# Designing an antibody Fv against a bacterial mRNA interferase

The starting design is an antibody Fv that spans a helix and a neighboring stretch of loop and strand on a bacterial mRNA interferase. All structures and binding outcomes here are computed predictions rather than measurements.

Target: MVVKYTPKQKDIVYVDFNPTKGHEQKGYRPAVVISTDTFNKFTKMVIVCPITSNTKEFPTHYLLKETKQVTGSVLCEHIRSIDYEDRKVKFVEKMTDNDFSYVMSLLEACLSE

Starting design: VH: EVKLLESGPGLVQPSQTLSLTCTVSGFSVLLYLVSWVRQPPGKGLEWIAAIIGKRSTKYNSALKSRLSINRDTSKSQVFLKMNSLQTEDTAIYFCTRNLQPYGDDYWGPGTMVTVSS VL: DIQMTQSPPSLSASLGDKVTITCQASQDLRKGVAWYQQKPGKAPRQLIRYSSKLSLGTPSRFSGSGSGRDFSFSISNVASEDIASYYCLQILHPPTFGAGTKLEIK

Predicted structure:
Amino acid sequence: MVVKYTPKQKDIVYVDFNPTKGHEQKGYRPAVVISTDTFNKFTKMVIVCPITSNTKEFPTHYLLKETKQVTGSVLCEHIRSIDYEDRKVKFVEKMTDNDFSYVMSLLEACLSE
Amino acid sequence: EVKLLESGPGLVQPSQTLSLTCTVSGFSVLLYLVSWVRQPPGKGLEWIAAIIGKRSTKYNSALKSRLSINRDTSKSQVFLKMNSLQTEDTAIYFCTRNLQPYGDDYWGPGTMVTVSS
Amino acid sequence: DIQMTQSPPSLSASLGDKVTITCQASQDLRKGVAWYQQKPGKAPRQLIRYSSKLSLGTPSRFSGSGSGRDFSFSISNVASEDIASYYCLQILHPPTFGAGTKLEIK
Repeated sequence: MVVKYTPKQKDIVYVDFNPTKGHEQKGYRPAVVISTDTFNKFTKMVIVCPITSNTKEFPTHYLLKETKQVTGSVLCEHIRSIDYEDRKVKFVEKMTDNDFSYVMSLLEACLSE
Repeated sequence: EVKLLESGPGLVQPSQTLSLTCTVSGFSVLLYLVSWVRQPPGKGLEWIAAIIGKRSTKYNSALKSRLSINRDTSKSQVFLKMNSLQTEDTAIYFCTRNLQPYGDDYWGPGTMVTVSS
Repeated sequence: DIQMTQSPPSLSASLGDKVTITCQASQDLRKGVAWYQQKPGKAPRQLIRYSSKLSLGTPSRFSGSGSGRDFSFSISNVASEDIASYYCLQILHPPTFGAGTKLEIK
């Protein structure tokens, strides 16, 4: 019996963004799962924000402060929906509530006032 | 040009509620972390509260039960309330933008609050 | 909460000296420390961020270093305008300041 990983909210995962068409970010890269566990399980999809090590001073780029393994900034404005059964997704660590609350606040600021 | 300016009551009595306003220009209070920091006379700096985005609020754990921080984006203002004032709450209160390591850090000039009978 | 132990509480230096102030954290901060200067009657000014990155307008005679739990801030070629109190700040939640170091010139 093979147990498949089902991504959960606040999980930091490595996602294979290859092979995608166009100018999408390429490669096996870290991202944080922002979608709920219920959404993920029901749809077989996840909504994620990428994490970049090429950090810059930009208001919607949140610098991770409490993670143990992954360093860099969450690109809160670069939201993506991916099919985690079709793409290689590997768990790394769970983001703390403190880091995640900032990520969600910046994401919400992109969408509404 | 980024600016922050605190305003408050100056003198308040013990047990009353402190209300402070930080009025900002040159940035959006929705997109940047705005914090309050206080300094009792002759003493060091104490971070007390912050707000970012719609409703992400953070508080100094020792003061949390007495604090509330809010914002009004349309007025470019951040508000701090502190209940049950005591004389040890006497301090200069600063508002500041951004305690993140990659952003420029901006401070208001501070406003003195004296808690006394 | 994360404790920041700043040393020394005061320093007396001669013009042209190199001085060093330290902060020790109660847990691993990676590089999440900033350093502030505060002159009497003024708001604090950030000099160093992310342990070692000079903030805009900070003279190059100021420097910072460290990661993990041990952090240092140095002033080379101390000048009379450096008379101030200096604070470290850790940026994890909740942020906490060190107790401060008062620098005086002999």

Numbering is sequential along each chain. Binder residues are labeled VH or VL; all others are the target's. CDR-H2 lies along the helix from Asn98 to Ala109, while CDR-H3 and VL cover the stretch from Glu57 to Lys65. Each variant is compared with its parent, the best design so far.

## 1. VH p.Leu30Thr, p.Gln100Ser, p.Gly103Gln; VL p.Leu92Phe

VH Leu30 rests against Ala109 and Glu113, and VL Leu92 against Lys65. In CDR-H3, VH Gln100 grazes His61, Tyr62 and Lys65, and VH Gly103 grazes Glu57.

Predicted binding is worse than the parent's, so the parent stays. The variant has no reliable placement on the target, leaving the cause unclear.

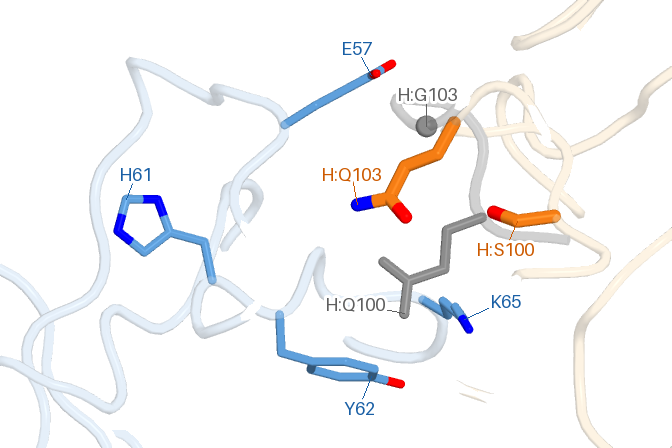
VH p.Gln100Ser and p.Gly103Gln near Glu57, His61, Tyr62 and Lys65, with old side chains gray, new ones orange and target residues blue. Each close-up shows one of several predicted models, with close polar atoms joined by dashes; some don't hold up in repeat predictions, and the text doesn't count them.

## 2. VH p.Ile52Leu

VH Ile52, in CDR-H2, lies against Tyr102 and Leu106 on the helix.

The substitution is predicted to make a tighter binder and is carried forward. Leucine keeps both contacts and adds packing and a backbone hydrogen bond with Ser105. Nearby, VH Ser56 engages Ser101 and Tyr102. Moving the side chain's branch one carbon outward probably lets the loop sit closer to the helix.

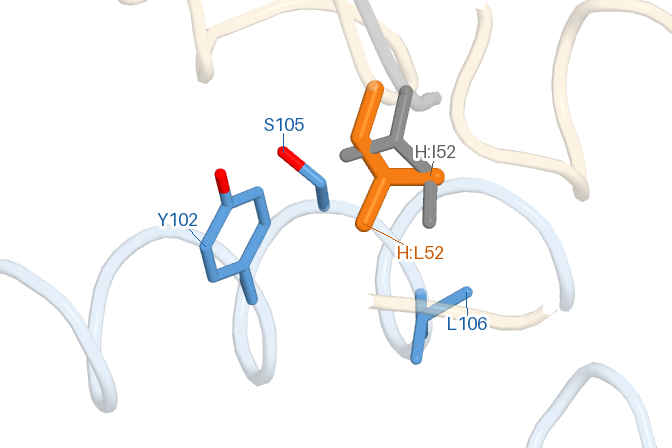
VH p.Ile52Leu beside Tyr102, Ser105 and Leu106.

## 3. VH p.Tyr32Phe, p.Lys54Thr, p.Lys58Leu; VL p.Arg30Ser

VH Tyr32 leans on Pro59. The other three make hydrogen bonds: VH Lys54 to Ser112, VH Lys58 to Asn98 and Ser101, and VL Arg30 to Thr67 and the Val70 backbone.

These substitutions strongly disfavor modelled binding and are dropped. No trustworthy complex emerges. Removing three long, positively charged hydrogen-bond donors together is a plausible cause.

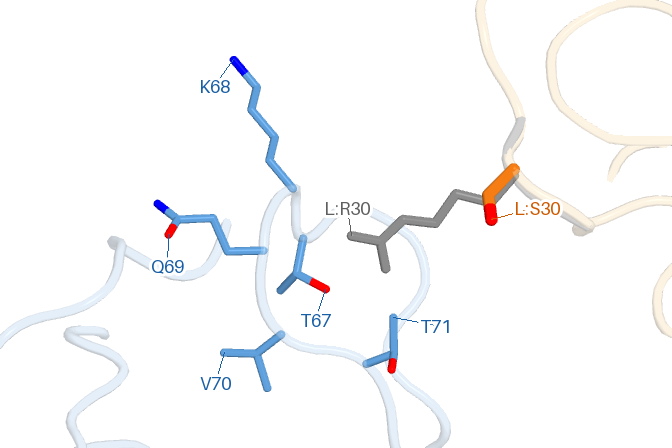
VL p.Arg30Ser, overlaid on the parent's pose, near Thr67 and Val70.

## 4. VH p.Leu52Ser, p.Pro101Ile, p.Asp104Glu; VL p.Arg49Gly

VH Leu52 nestles against the helix, and VH Pro101 touches Lys65. VH Asp104 sits near the like-charged Glu57, which forms a salt bridge with framework residue VL Arg49.

At a glance, this set hurts predicted binding badly, and it is discarded. Its position on the target is uncertain. Serine cannot match leucine's hydrophobic surface and glycine cannot form the salt bridge, so either loss may contribute.

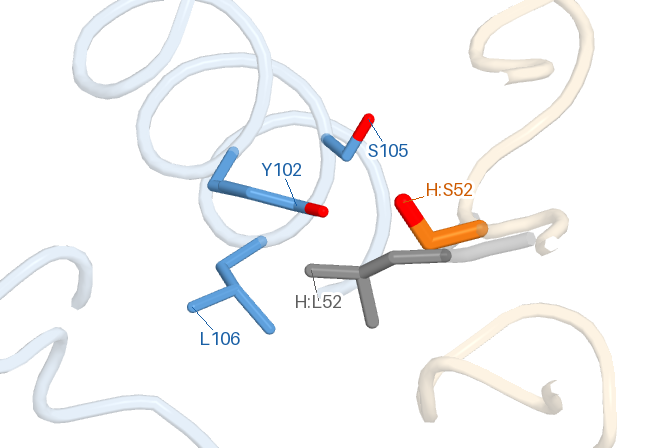
VH p.Leu52Ser, overlaid on the parent's pose, with Tyr102, Ser105 and Leu106.

## 5. VH p.Leu31Gly, p.Gly53Ser, p.Leu99Asn, p.Asp104Glu

VH Leu31 brushes Pro59, Thr60, Leu106 and Ala109, and VH Gly53 brushes Ser105. VH Leu99 packs against Glu57, Phe58 and Pro59, with VH Asp104 also near Glu57.

This variant is predicted to underperform the parent by a wide margin, so the parent stays. With no dependable pose, any explanation is tentative: it may lose nonpolar cover around Pro59 or crowd the helix.

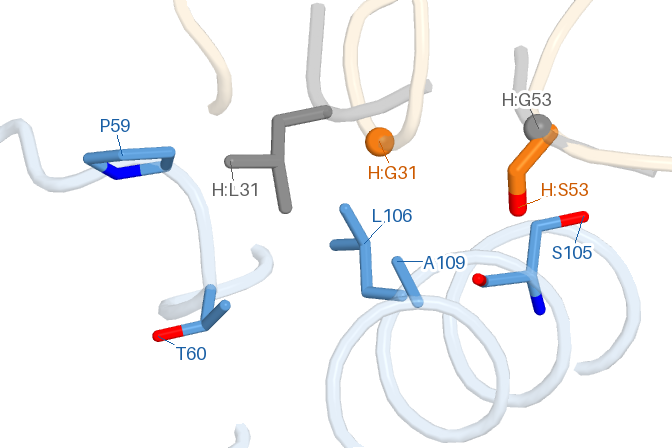
VH p.Leu31Gly and p.Gly53Ser, overlaid on the parent's pose, near Pro59, Thr60, Ser105, Leu106 and Ala109.

## 6. VH p.Gln100Ser, p.Asp104Phe; VL p.Arg30Lys, p.Ile91Phe

VH Gln100 contacts Tyr62 and hydrogen-bonds to the Pro59 and His61 backbone, while VH Asp104 neighbors Glu57. VL Arg30 bonds to Thr67 and Val70, and VL Ile91 rests on Lys65.

Modelled recognition is poorer than the parent's, and the variant is dropped. VH Ser100 retains only Tyr62, VH Phe104 finds no steady partner, and VL Lys30 merely skims Thr67. VL Phe91 gains a backbone hydrogen bond to Lys65, but CDR-H2 loses bonds to Ser105 and Ser112. These scattered losses may reflect a shifted fit.

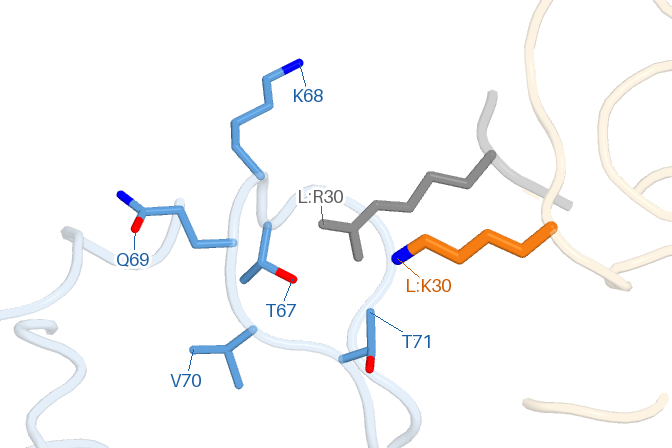
VL p.Arg30Lys beside the loop containing Thr67 and Val70.

## 7. VH p.Thr57Lys; VL p.Gly32Phe, p.Leu92Phe, p.His93Asn

VH Thr57 and VL Gly32 make no steady target contact. In CDR-L3, VL Leu92 touches Glu66, and VL His93 touches Asn98 and Tyr102.

Predicted binding is better, and this variant becomes the parent. VL Phe32 packs against Leu63 and Lys65, VL Phe92 against Lys65 and Glu66, and VL Asn93 hydrogen-bonds to Tyr102. VH Lys57 has no steady partner. The rings plausibly help by covering leucine and the hydrocarbon stem of lysine, though neither is tested alone.

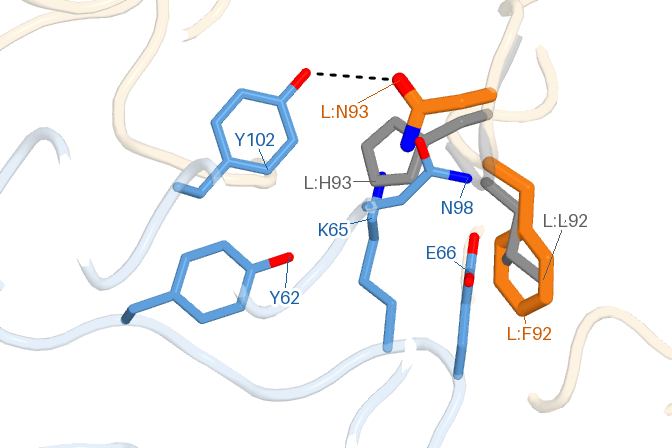
VL p.His93Asn and p.Leu92Phe with Tyr62, Lys65, Glu66, Asn98 and Tyr102.

## 8. VH p.Leu99Gly; VL p.Ile91Phe

VH Leu99 lies against Glu57. VL Ile91 packs against Lys65 and bonds to it through its own backbone.

The predicted result is neither a tighter nor a looser binder, and the parent stays. VH Gly99 loses its contact, while VL Phe91 keeps only the backbone bond. Neither old side chain appears essential, although opposing effects could cancel.

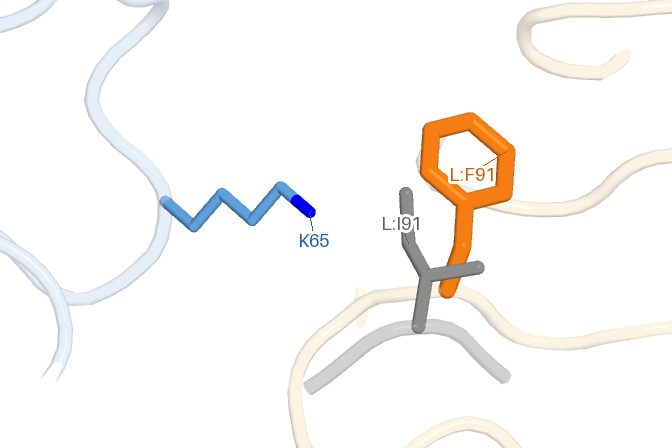
VL p.Ile91Phe next to Lys65.

## 9. VH p.Pro101Gly; VL p.Arg30Lys

VH Pro101 contacts Tyr62, Leu63 and Lys65. VL Arg30, in CDR-L1, now hydrogen-bonds to the Leu64 and Lys65 backbone.

The pair favors modelled binding and is carried forward. VH Gly101 has no steady contact, and VL Lys30 bonds to the Lys65 and Thr67 backbone. These contacts do not explain the gain, though glycine may let CDR-H3 relax. The same lysine appears in the weaker-ranked variant 6, so context may matter.

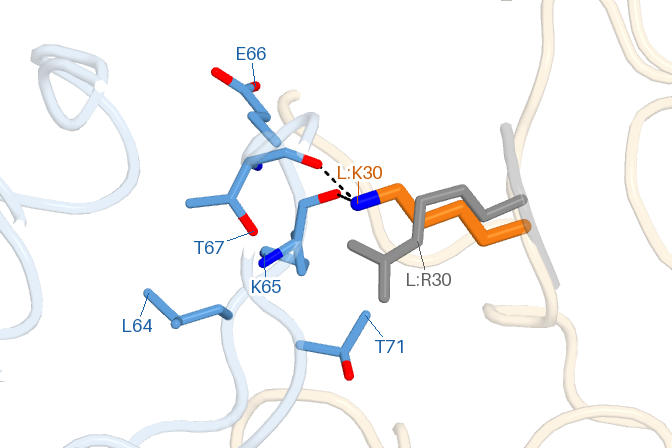
VL p.Arg30Lys beside Leu64, Lys65, Glu66 and Thr67.

## 10. VL p.Ile91Thr

In this parent, VL Ile91 only grazes Lys65.

The substitution looks neutral for predicted binding and is not adopted here. Threonine makes a backbone hydrogen bond to Lys65, as isoleucine and phenylalanine can, suggesting that the side chain matters little.

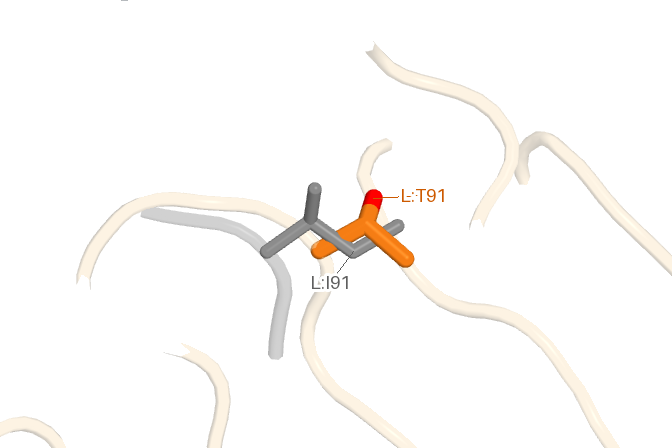
VL p.Ile91Thr, with no target residue close enough to draw.

## 11. VH p.Gln100Ser

VH Gln100 rests against Tyr62.

The variant roughly matches the parent in predicted binding, so glutamine stays. Serine keeps that contact and adds a backbone hydrogen bond to Lys65. Glutamine's length seems dispensable in this parent.

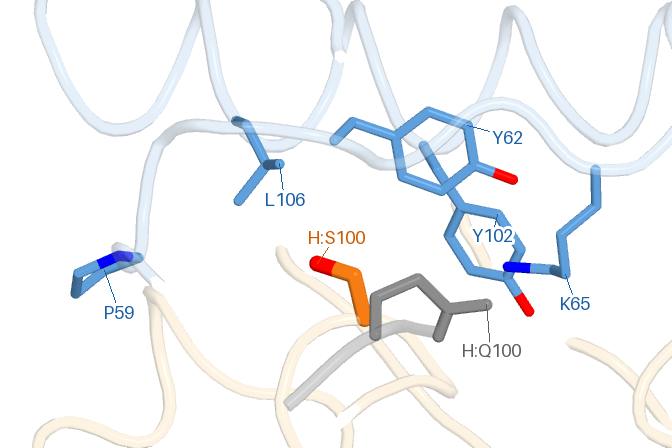
VH p.Gln100Ser among Pro59, Tyr62, Lys65, Tyr102 and Leu106.

## 12. VH p.Lys58Arg, p.Gly103Gln; VL p.Ile91Thr, p.Pro95Ala

VH Lys58 now only packs against Tyr102, and VL Ile91 grazes Lys65. VH Gly103 and VL Pro95 lack steady contacts.

Modelled recognition improves, and all four are carried forward. VH Arg58 keeps the packing and hydrogen-bonds to Asn98, Ser101 and Tyr102. VL Thr91 bonds to Lys65 through its backbone, VH Gln103 skims Glu57, and VL Ala95 has no steady partner. Arginine's multiple donors suit this polar patch, but its share of the gain is not isolated.

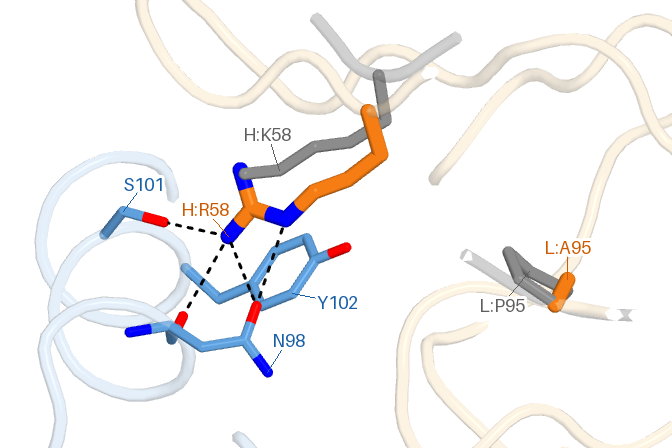
VH p.Lys58Arg and VL p.Pro95Ala with Asn98, Ser101 and Tyr102.

## 13. VH p.Leu30Met, p.Leu31Tyr, p.Tyr32Lys, p.Arg58Gln

In CDR-H1, VH Leu30 touches Glu113, VH Leu31 touches Pro59 and Ala109, and VH Tyr32 touches Pro59. VH Arg58 bonds to Asn98, Ser101 and Tyr102.

Predicted binding is far worse, and the parent stays. VH Met30 contacts Ala109, and VH Tyr31 adds Thr60 and a hydrogen bond to the Ala109 backbone. However, VH Lys32 scarcely reaches Pro59, and VH Gln58 loses the bonds to Ser101 and the Asn98 backbone. Those losses may outweigh the additions.

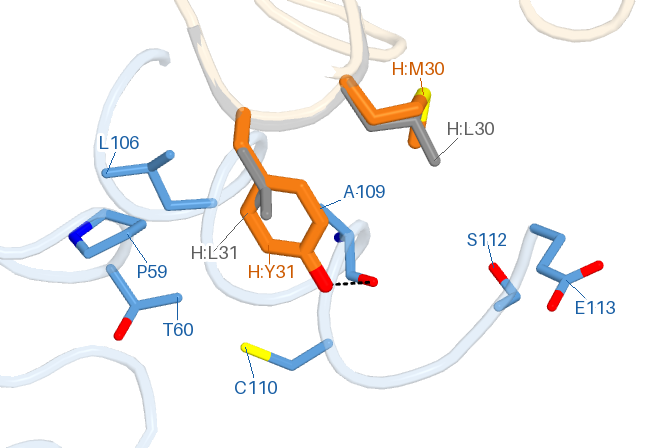
VH p.Leu31Tyr and p.Leu30Met near Pro59, Thr60, Ala109 and Glu113.

## 14. VH p.Tyr102Gly; VL p.Lys30Tyr, p.Lys53Leu, p.Asn93His

VH Tyr102 covers Glu57 and Leu63, and VL Lys53 forms a salt bridge with Glu57. VL Lys30 bonds to the Lys65 and Thr67 backbone, and VL Asn93 to Glu66.

The predicted result is a looser binder, which is dropped. VH Gly102 only brushes Glu57, VL Tyr30 and VL Leu53 lose steady contact, and VL His93 turns to Asn98. Giving up a ring and two contacting lysines plausibly weakens the hold on this region.

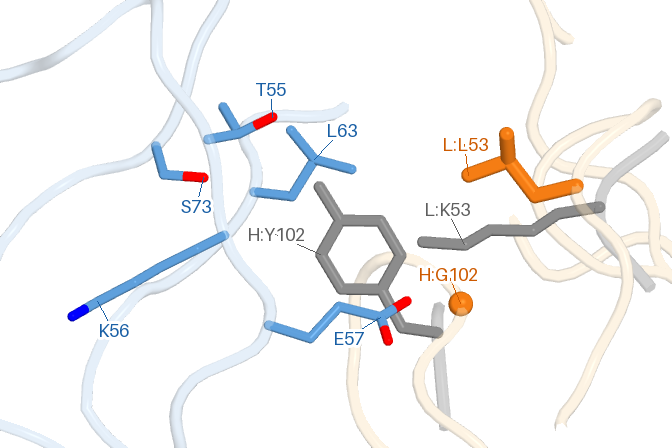
VH p.Tyr102Gly and VL p.Lys53Leu near Glu57 and Leu63.

## 15. VH p.Tyr102His

VH Tyr102, in CDR-H3, lies across Glu57 and Leu63.

The substitution has a neutral influence on modelled binding, so tyrosine stays. Histidine keeps only the Leu63 contact, suggesting that a smaller ring suffices.

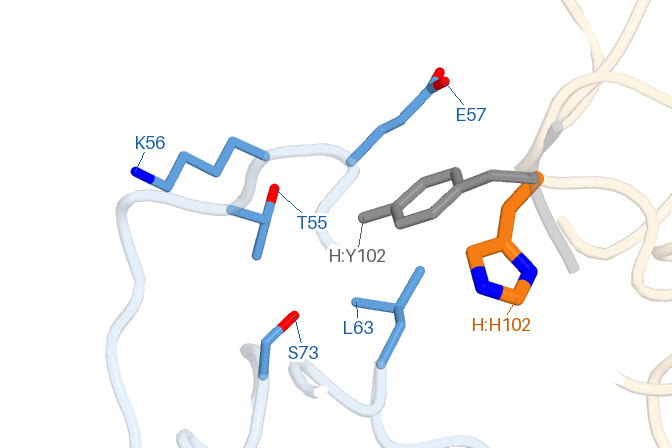
VH p.Tyr102His near Glu57 and Leu63.

## The final design and what the target wants

The best design is variant 12, which builds on variants 2, 7 and 9. Its predicted binding is far better than the starting design's, and its interface is modelled with confidence.

Final design: VH: EVKLLESGPGLVQPSQTLSLTCTVSGFSVLLYLVSWVRQPPGKGLEWIAAILGKRSKRYNSALKSRLSINRDTSKSQVFLKMNSLQTEDTAIYFCTRNLQGYQDDYWGPGTMVTVSS VL: DIQMTQSPPSLSASLGDKVTITCQASQDLKKFVAWYQQKPGKAPRQLIRYSSKLSLGTPSRFSGSGSGRDFSFSISNVASEDIASYYCLQTFNPATFGAGTKLEIK

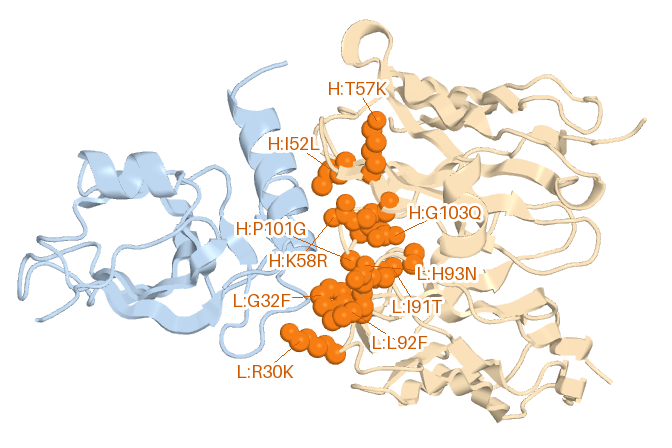
The final complex, with the target pale blue, the binder pale orange and side chains that differ from the start as orange spheres.

Along the helix, the predictions favor leucine at VH 52 against Tyr102, Ser105 and Leu106, the only gain traced to a single substitution. They also favor polar partners around it: VH Arg58 for Asn98, Ser101 and Tyr102, VH Ser56 for the helix serines, VH Arg55 for Glu108, and VH Lys54 for Ser112.

On the neighboring stretch, the favored design places rings at VL 32, VL 92 and VH 102 over Leu63 and Lys65, and VH Leu31 and VH Tyr32 over Pro59. Positive charges at VL 49 and VL 53 meet Glu57, while VL Lys30 donates hydrogen bonds to the loop backbone. VL 91 and VH 100 tolerate some variation, and VH 101 needs no side chain.

The predictions argue against stripping the basic contact residues or shrinking the nonpolar ones at VH 31 and VH 52, although that evidence comes from combined substitutions.